The surface covered by this nanobody lay mostly on the strands of a VCBS repeat-containing protein from the Asgard group. It mixed aromatic and aliphatic side chains with acidic ones, and extended onto a loop and a helical stretch near the N-terminus. All structures and binding outcomes here were computed, not measured.

Target sequence: MVQGVSAVSSRFQVTIENAYYADVDGDGQEDDVIIEYLCEVTEGYKSPSKTDFYFTLTLPSGAQLLAMVTLVGKFDTIRIRLTWFDSAWESGWYNVLIDALAFGGSVYGYTTDSYDFDPPTGSGTGDPHIKVTVL

Starting nanobody: DVQLQESGGGSVQAGGSLTLSCTASGLDVRFSATGWYRQAPGKERELIATILFFGPTNYKDSVQGRFIITRDNTGDNTKSTVTLQMNRLKPEDTAVYYCNTVDRRTREDTWGQGTRVTVSS

Modelled complex:
Amino acid sequence: MVQGVSAVSSRFQVTIENAYYADVDGDGQEDDVIIEYLCEVTEGYKSPSKTDFYFTLTLPSGAQLLAMVTLVGKFDTIRIRLTWFDSAWESGWYNVLIDALAFGGSVYGYTTDSYDFDPPTGSGTGDPHIKVTVL
Amino acid sequence: DVQLQESGGGSVQAGGSLTLSCTASGLDVRFSATGWYRQAPGKERELIATILFFGPTNYKDSVQGRFIITRDNTGDNTKSTVTLQMNRLKPEDTAVYYCNTVDRRTREDTWGQGTRVTVSS
């Protein structure tokens, strides 16, 4: 077997720069998760034409929420904020995992990142949903 | 430890089909991503298809529409079989094909032993 070779693409990377919770709508409930991440095409490679980002948020109990963001178009470096409303209703450590699948051009591949965070506490109720902001 | 077994390689004439199989055990499939790679003589190893636990797939442009990746897991999520159906094979598809499984939480990966595919004109 080939030792020391990683399957995670060297042609592009995602990095979760911060994940935290907040009271985005100002109602006194800090039950929203903010994920800020960077996606970079490695110097010397052409940008993909489409990139799918899958987010898995794992709550302390093991419950999981799934969200998807599709970026259509080319980039060298892009920074994105995902706001996940009503998603932090348990106390304890959360994990966010991102999977990125790149399509088209010479940049084809897969990469991933994971980030643990511990919000103070939320007990919100509601319907989880997302908002995406390009930074 | 994760164990991978690959099968299905061989020789075929151009235009033919082959199916590669990769069976993974010793892992929690829910946190896995599986890819097929190939390495032709004198070339770098390249990713050609990926499948995530919850279904999304990705293909290198040169195989899009000809190759199909699928996954079948045991009900207890301890074993996964990932299949690459290769149709309309061309001589340029000749390579050693490798299965790889990534644990998405740790970013650790495991490689299969490789299986040779030869496509003659």
């Amino acid at each position: 077997m080939v030792q020391g070779v990683s399957a995670v693409s060297s042609r592009f990377q995602v990095t979760i720069e911060n994940a935290y919770y907040a009271d985005v709508d100002g109602d006194g409930q800090e039950d929203d998760v903010i994920i800020e991440y960077l996606c970079e095409v490695t110097e010397g490679y052409k940008s993909p034409s489409k990139t799918d980002f899958y987010f898995t948020l794992t709550l302390p109990s093991g419950a999981q929420l799934l969200a998807m963001v599709t970026l259509v178009g080319k980039f060298d470096t892009i920074r994105i904020r995902l706001t996940w409303f009503d998603s932090a209703w348990e106390s304890g450590w959360y994990n966010v995992l991102i999977d990125a699948l790149a399509f088209g051009g010479s940049v084809y591949g897969y990469t991933t990142d994971s980030y643990d965070f511990d919000p103070p506490t939320g007990s919100g109720t509601g319907d989880p949903h997302i908002k995406v902001t390009v930074l | 430890d994760v164990q991978l077994q690959e099968s299905g390689g061989g020789s075929v004439q151009a235009g033919g089909s082959l199916t590669l199989s990769c069976t993974a055990s010793g892992l929690d499939v829910r946190f896995s991503a599986t890819g097929w790679y190939r390495q032709a003589p004198g070339k770098e190893r390249e990713l050609i298809a990926t499948i995530l636990f919850f279904g999304p797939t990705n293909y290198k442009d040169s195989v899009q529409g000809r190759f199909i990746i699928t996954r079948d897991n045991t009900g207890d999520n301890t074993k996964s079989t990932v299949t690459l159906q290769m149709n309309r094979l061309k001589p340029e598809d000749t390579a050693v094909y490798y299965c790889n499984t990534v644990d998405r939480r740790t970013r650790e990966d495991t490689w299969g032993q490789g299986t040779r595919v030869t496509v003659s004109s």

Each trial edited the best design so far, called the template. Residues belong to the nanobody unless assigned to the target, and numbering runs sequentially along each chain, without an antibody scheme.

## Trial 1: T50F

T50 in CDR2 rested against target L101. The predicted effect of T50F on binding was negligible, and the starting design remained the template. The phenylalanine kept that contact and also reached target Y110, so touching more surface was apparently not enough.

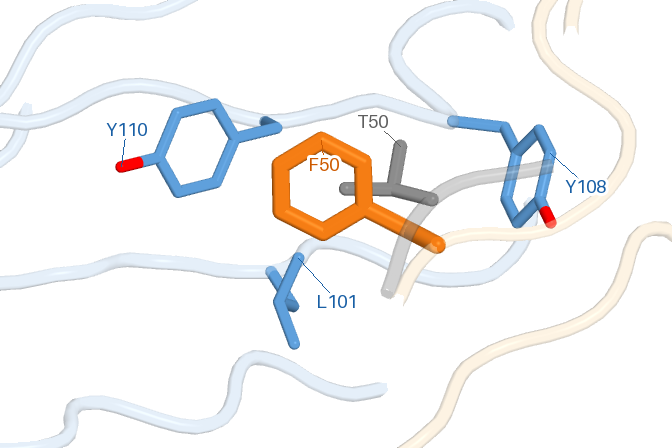
T50F beside target L101, Y108 and Y110, with the old side chain gray, the new one orange and target residues blue. Throughout, dashed lines are the polar contacts of just the one model drawn; the text goes by what most predictions agree on, which may be fewer bonds.

## Trial 2: N58S

N58 in CDR2 lay against target L101, F103 and Y108, with its backbone hydrogen-bonded to the last. When N58S was introduced, predicted binding improved, and the variant became the template.

The nanobody shifted, and S58 hydrogen-bonded to target D52 and Y54 while still touching target L101 and F103. Its short side chain probably fitted a hydroxyl against this polar pair without crowding the hydrophobic neighbors.

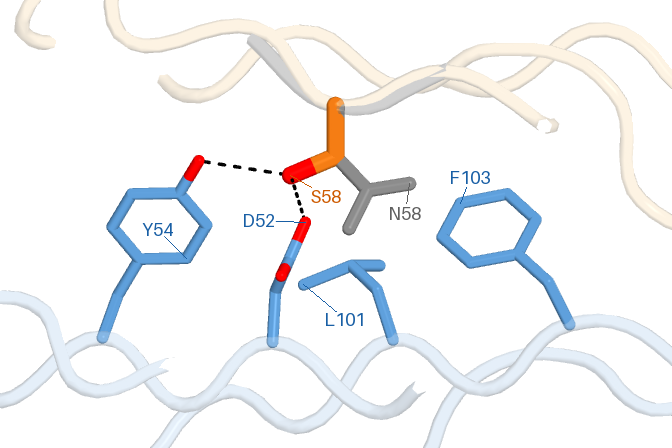
N58S with target D52, Y54, L101 and F103, the old binder laid onto the new pose.

## Trial 3: D109G

D109 in CDR3 hydrogen-bonded to target S6 and the backbone of target A7. In the D109G variant, modelled recognition was intact but no better, so the template stood. Glycine only grazed target G4 through A7, suggesting that those bonds contributed little overall.

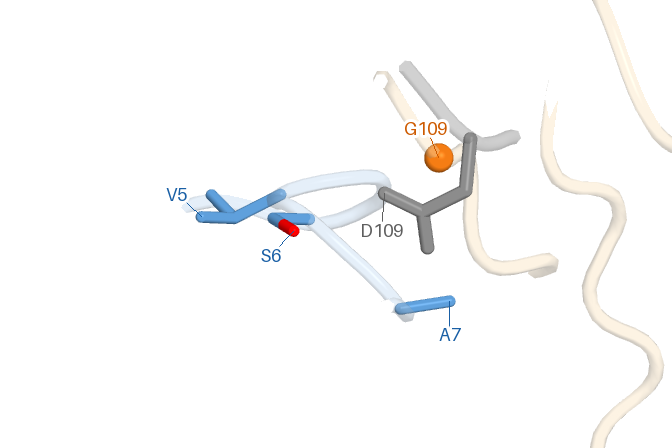
D109G beside target V5, S6 and A7.

## Trial 4: R107H

R107 in CDR3 touched target V8 and hydrogen-bonded to target T111 and the backbone of target T112. R107H had essentially no predicted effect and was not kept. Histidine still contacted target V8 and T112 but lacked the hydrogen bonds, which therefore seemed dispensable.

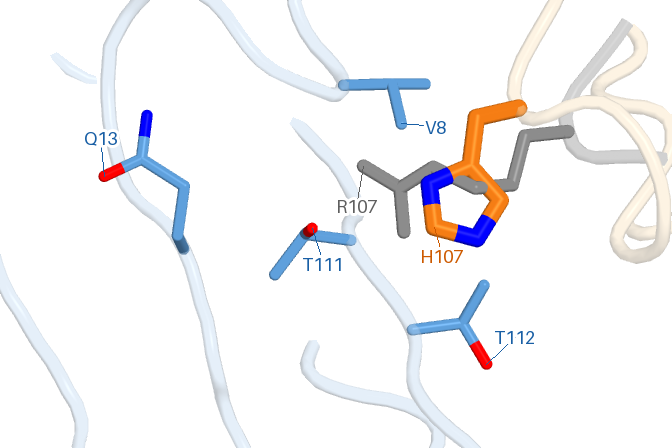
R107H with target V8, Q13, T111 and T112.

## Trial 5: T57V

T57 in CDR2 hydrogen-bonded through its backbone to target Y54. With T57V, predicted binding held steady, and the template was unchanged. Valine preserved the bond, plausibly because it resembles threonine in shape and the bond needed only main-chain atoms.

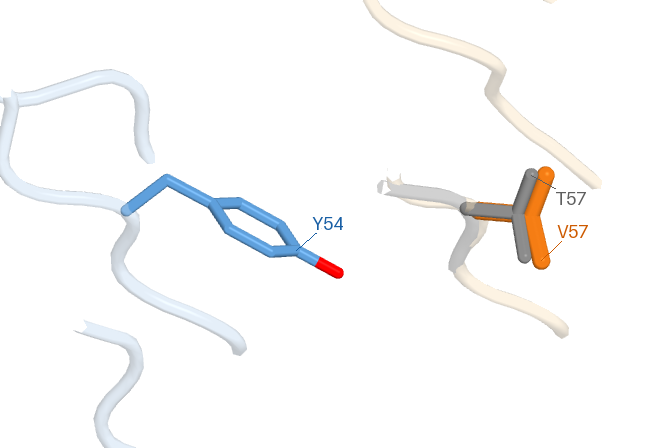
T57V next to target Y54.

## Trial 6: F31N+A33T+D109E

In CDR1, F31 had no stable contact and A33 touched target Y110, while D109 in CDR3 engaged target S6 and A7. In the F31N+A33T+D109E variant, predicted recognition was better, and all three edits joined N58S in the template.

The pose moved. T33 added a hydrogen bond to target Y110, the longer E109 settled against target V8, and N31 remained unengaged. L52 also gained contact with target L101 and Y110. A closer fit around that tyrosine may have helped, but no edit could be credited alone.

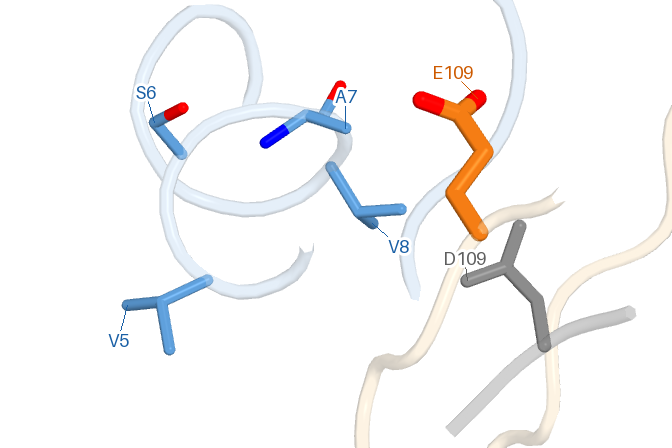
D109E with target V5, S6, A7 and V8.

## Trial 7: T33V+F53S+S58F

T33 hydrogen-bonded to target Y110 and S58 to target D52 and Y54, while F53 in CDR2 leaned on target L97. The prediction for T33V+F53S+S58F was strongly unfavorable, and the template stayed.

In a shifted pose, V33 still touched target Y110 and F58 met target Y54, L101 and F103, but their hydrogen bonds were gone. S53 had no lasting contact. Hydrophobic packing apparently could not replace what was lost.

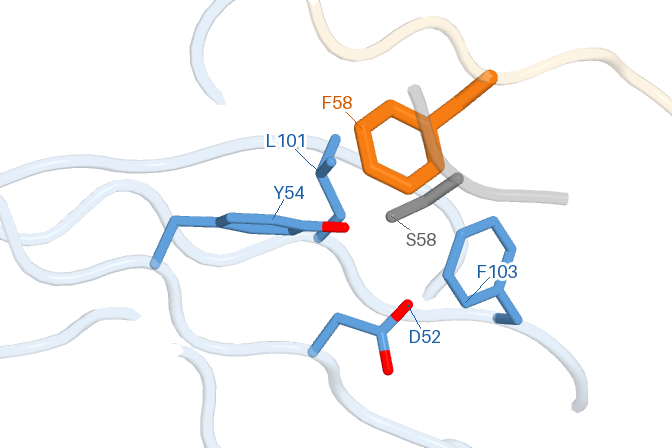
S58F among target D52, Y54, L101 and F103.

## Trial 8: L52V+F53K+S58R

L52 in CDR2 nestled among target Y54, D99, L101 and Y110. F53 touched target L97, and S58 bonded to target D52 and Y54. When L52V+F53K+S58R was introduced, predicted binding declined sharply, and the edits were dropped.

No reliable pose emerged, so new contacts could not be read. Shortening the leucine while adding long, charged side chains may have disrupted the fit of CDR2.

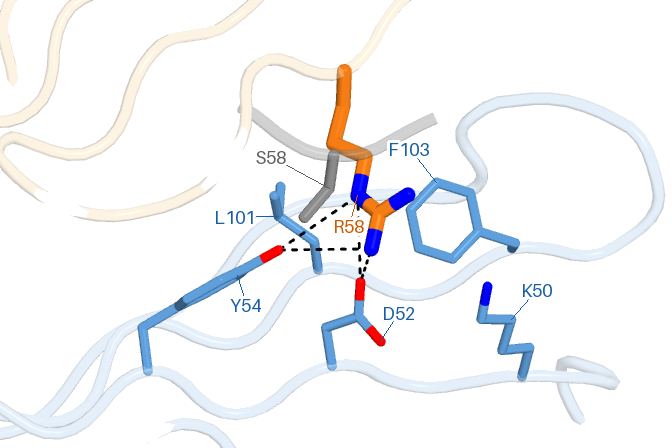
S58R with target K50, D52, Y54, L101 and F103.

## Trial 9: L52I+F54Y+R107F

L52 touched target Y54, D99, L101 and Y110, its CDR2 neighbor F54 met target L66, and R107 bonded to the backbone of target T112. In the L52I+F54Y+R107F variant, modelled recognition was poorer, so the template was retained.

I52 no longer reached target Y110, the nanobody's new Y54 only brushed target L66, and F107 lay against target T112 without a hydrogen bond. Since position 107 had tolerated histidine, looser CDR2 packing seemed the likelier cause.

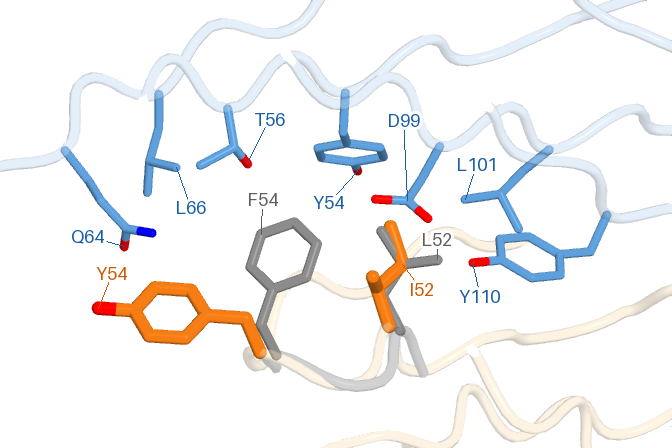
L52I+F54Y with target Y54, L66, D99, L101 and Y110.

## Trial 10: N31F+T33P+S58D

N31 had no regular partner, whereas T33 bonded to target Y110 and S58 to target D52 and Y54. N31F+T33P+S58D was computed to be highly unfavorable and was discarded.

The nanobody shifted, P33 touched target Y110 without bonding, and D58 merely skimmed target F103. Aspartate may have been repelled by target D52, and proline may have strained CDR1.

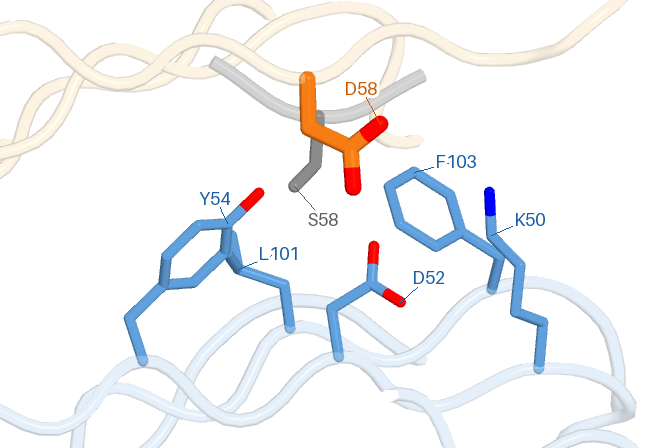
S58D with target K50, D52, Y54, L101 and F103.

## Trial 11: D103N

D103 in CDR3 made no consistent contact with the target. When D103N was introduced, predicted binding declined, so the template kept aspartate.

N103 was equally unengaged. Elsewhere, Y37 and R45 left target V107 and L52 left target L101, while R104 gained a salt bridge to target D99. Direct contacts did not explain the result, which may have reflected altered loop shape or charge.

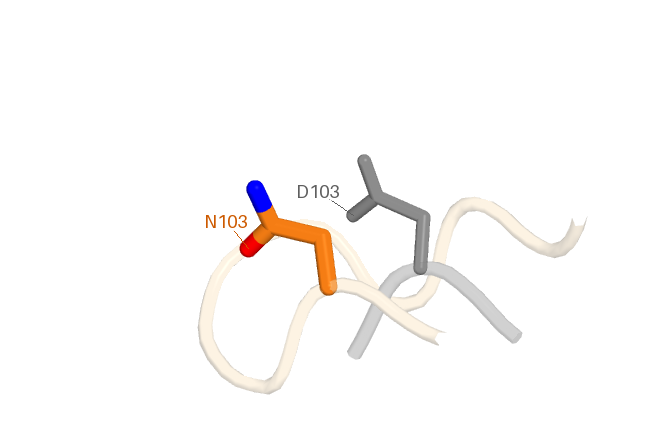
D103N, with no target residue close enough to be drawn.

## Trial 12: L52S+F54G+E109D

L52 sat among target Y54, D99, L101 and Y110, F54 met target L66, and E109 met target V8. In the L52S+F54G+E109D variant, predicted recognition was far poorer, and the template stood.

S52 scarcely reached target Y54 and L101, G54 lost contact, and D109 touched target A7. T33 also lost its bond to target Y110. Removing hydrophobic bulk from CDR2 was a plausible cause, though not an isolated one.

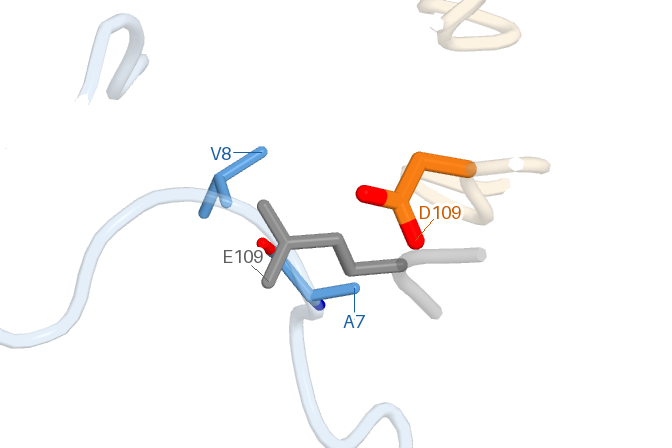
E109D beside target A7 and V8.

## Trial 13: R107E

R107 hydrogen-bonded to the backbone of target T112. The charge reversal R107E was neutral in the prediction and was not carried forward. Glutamate made only glancing contact with target S6 and V8, again suggesting that little depended on this position.

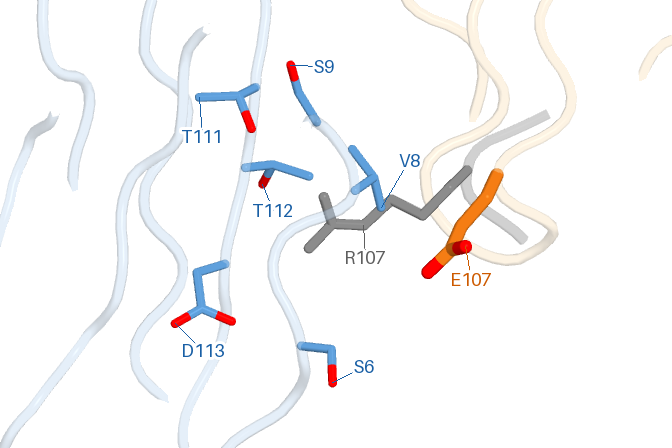
R107E with target S6, V8, S9, T111, T112 and D113.

## Trial 14: T33S+Y59R+R104K

T33 bonded to target Y110, the backbone of Y59 in CDR2 bonded to target K50, and R104 in CDR3 grazed target L97, Y110 and T112. With T33S+Y59R+R104K, predicted binding fell steeply, leaving the template in place.

S33 retained a hydroxyl yet hardly touched target Y110. R59 kept the backbone bond, and K104 brushed target L97. Threonine's methyl group may have helped seat its hydroxyl, although the other edits could also have been responsible.

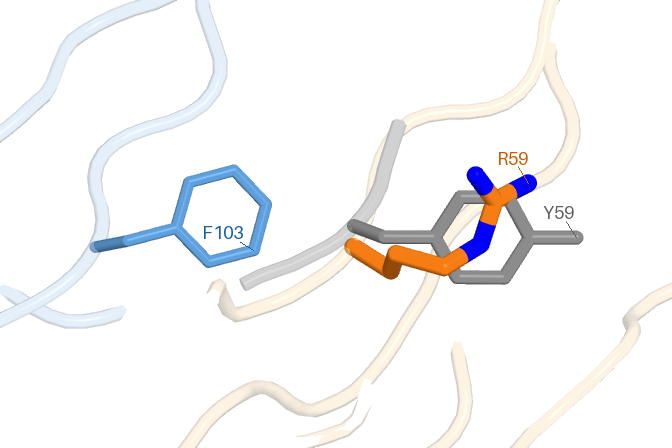
Y59R with target F103.

## Trial 15: T33A+S58N+R107K

T33, S58 and R107 hydrogen-bonded respectively to target Y110, target D52 and Y54, and the backbone of target T112. In the T33A+S58N+R107K variant, which restored two starting residues, modelled recognition was much poorer, and the edits were set aside.

A33 touched target Y110 and N58 touched target L101 and F103, neither forming hydrogen bonds. New salt bridges from K107 to target D113 and from R104 to target D99 apparently could not compensate.

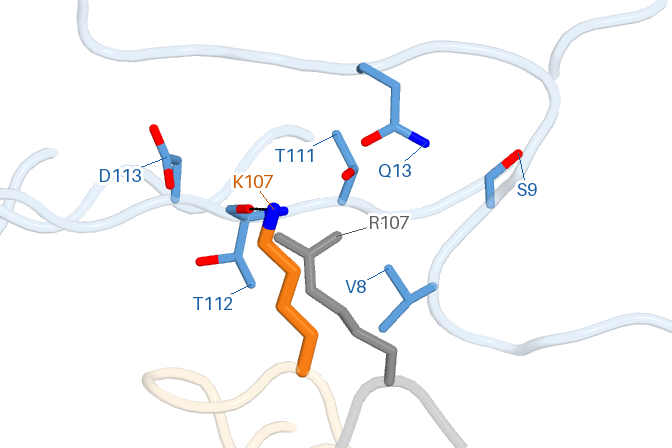
R107K with target V8, S9, Q13, T111, T112 and D113.

## Trial 16: P56R

P56 in CDR2 rested on target Y54. The predicted effect of P56R was unfavorable, and proline stayed.

R56 formed a salt bridge with target D52 and a hydrogen bond with target Y54, but approached the positive target K50. The pose shifted, separating framework Y37 and R45 from target V107 and L47 from target F103. Charge repulsion or the loss of proline's rigidity may have outweighed the new bonds.

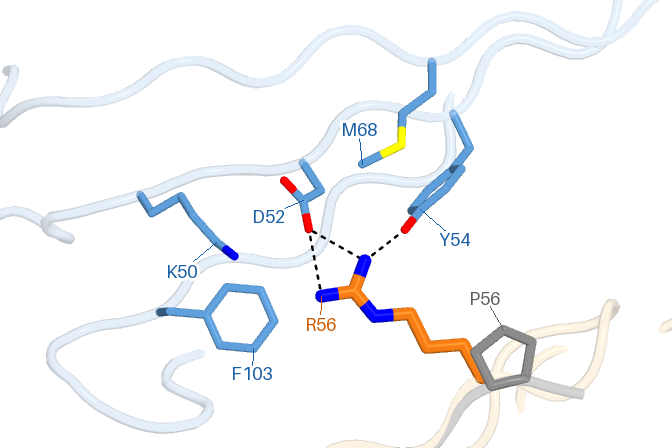
P56R with target K50, D52, Y54, M68 and F103, the old binder laid onto the new pose.

## What the predictions favored

The best design carried F31N+A33T+N58S+D109E. Its predicted binding was far better than that of the starting nanobody, with moderate confidence in the modelled interface.

Final sequence: DVQLQESGGGSVQAGGSLTLSCTASGLDVRNSTTGWYRQAPGKERELIATILFFGPTSYKDSVQGRFIITRDNTGDNTKSTVTLQMNRLKPEDTAVYYCNTVDRRTREETWGQGTRVTVSS

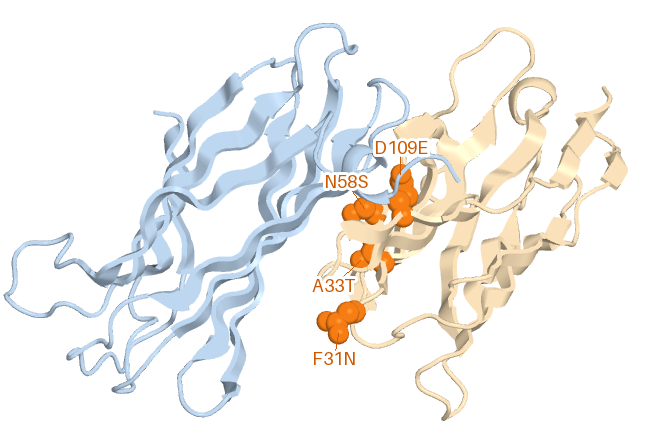
The final complex, with the target pale blue, the binder pale orange and side chains that differ from the start as orange spheres.

The predictions favored an interface centered on CDR2, with hydrophobic side chains over the target's strands: L52 among target Y54, D99, L101 and Y110, F53 on target L97, F54 on target L66, and P56 on target Y54. Framework residues covered target F103 and V107, and D61 paired with target K50.

Small hydroxyl-bearing residues complemented this packing. Serine at 58, bonding to target D52 and Y54, had the clearest support. Threonine at 33, facing target Y110, was supported only by combined edits, as were the side chains at 52 to 54. Position 107 tolerated substitution, as did 57 and 109 in an earlier template.

The predictions disfavored arginine at 56 and asparagine at 103, along with combinations that replaced T33, trimmed the hydrophobic side chains of CDR2, or put a larger or charged residue at 58. Overall, they favored close packing and well-placed hydroxyls over additional salt bridges.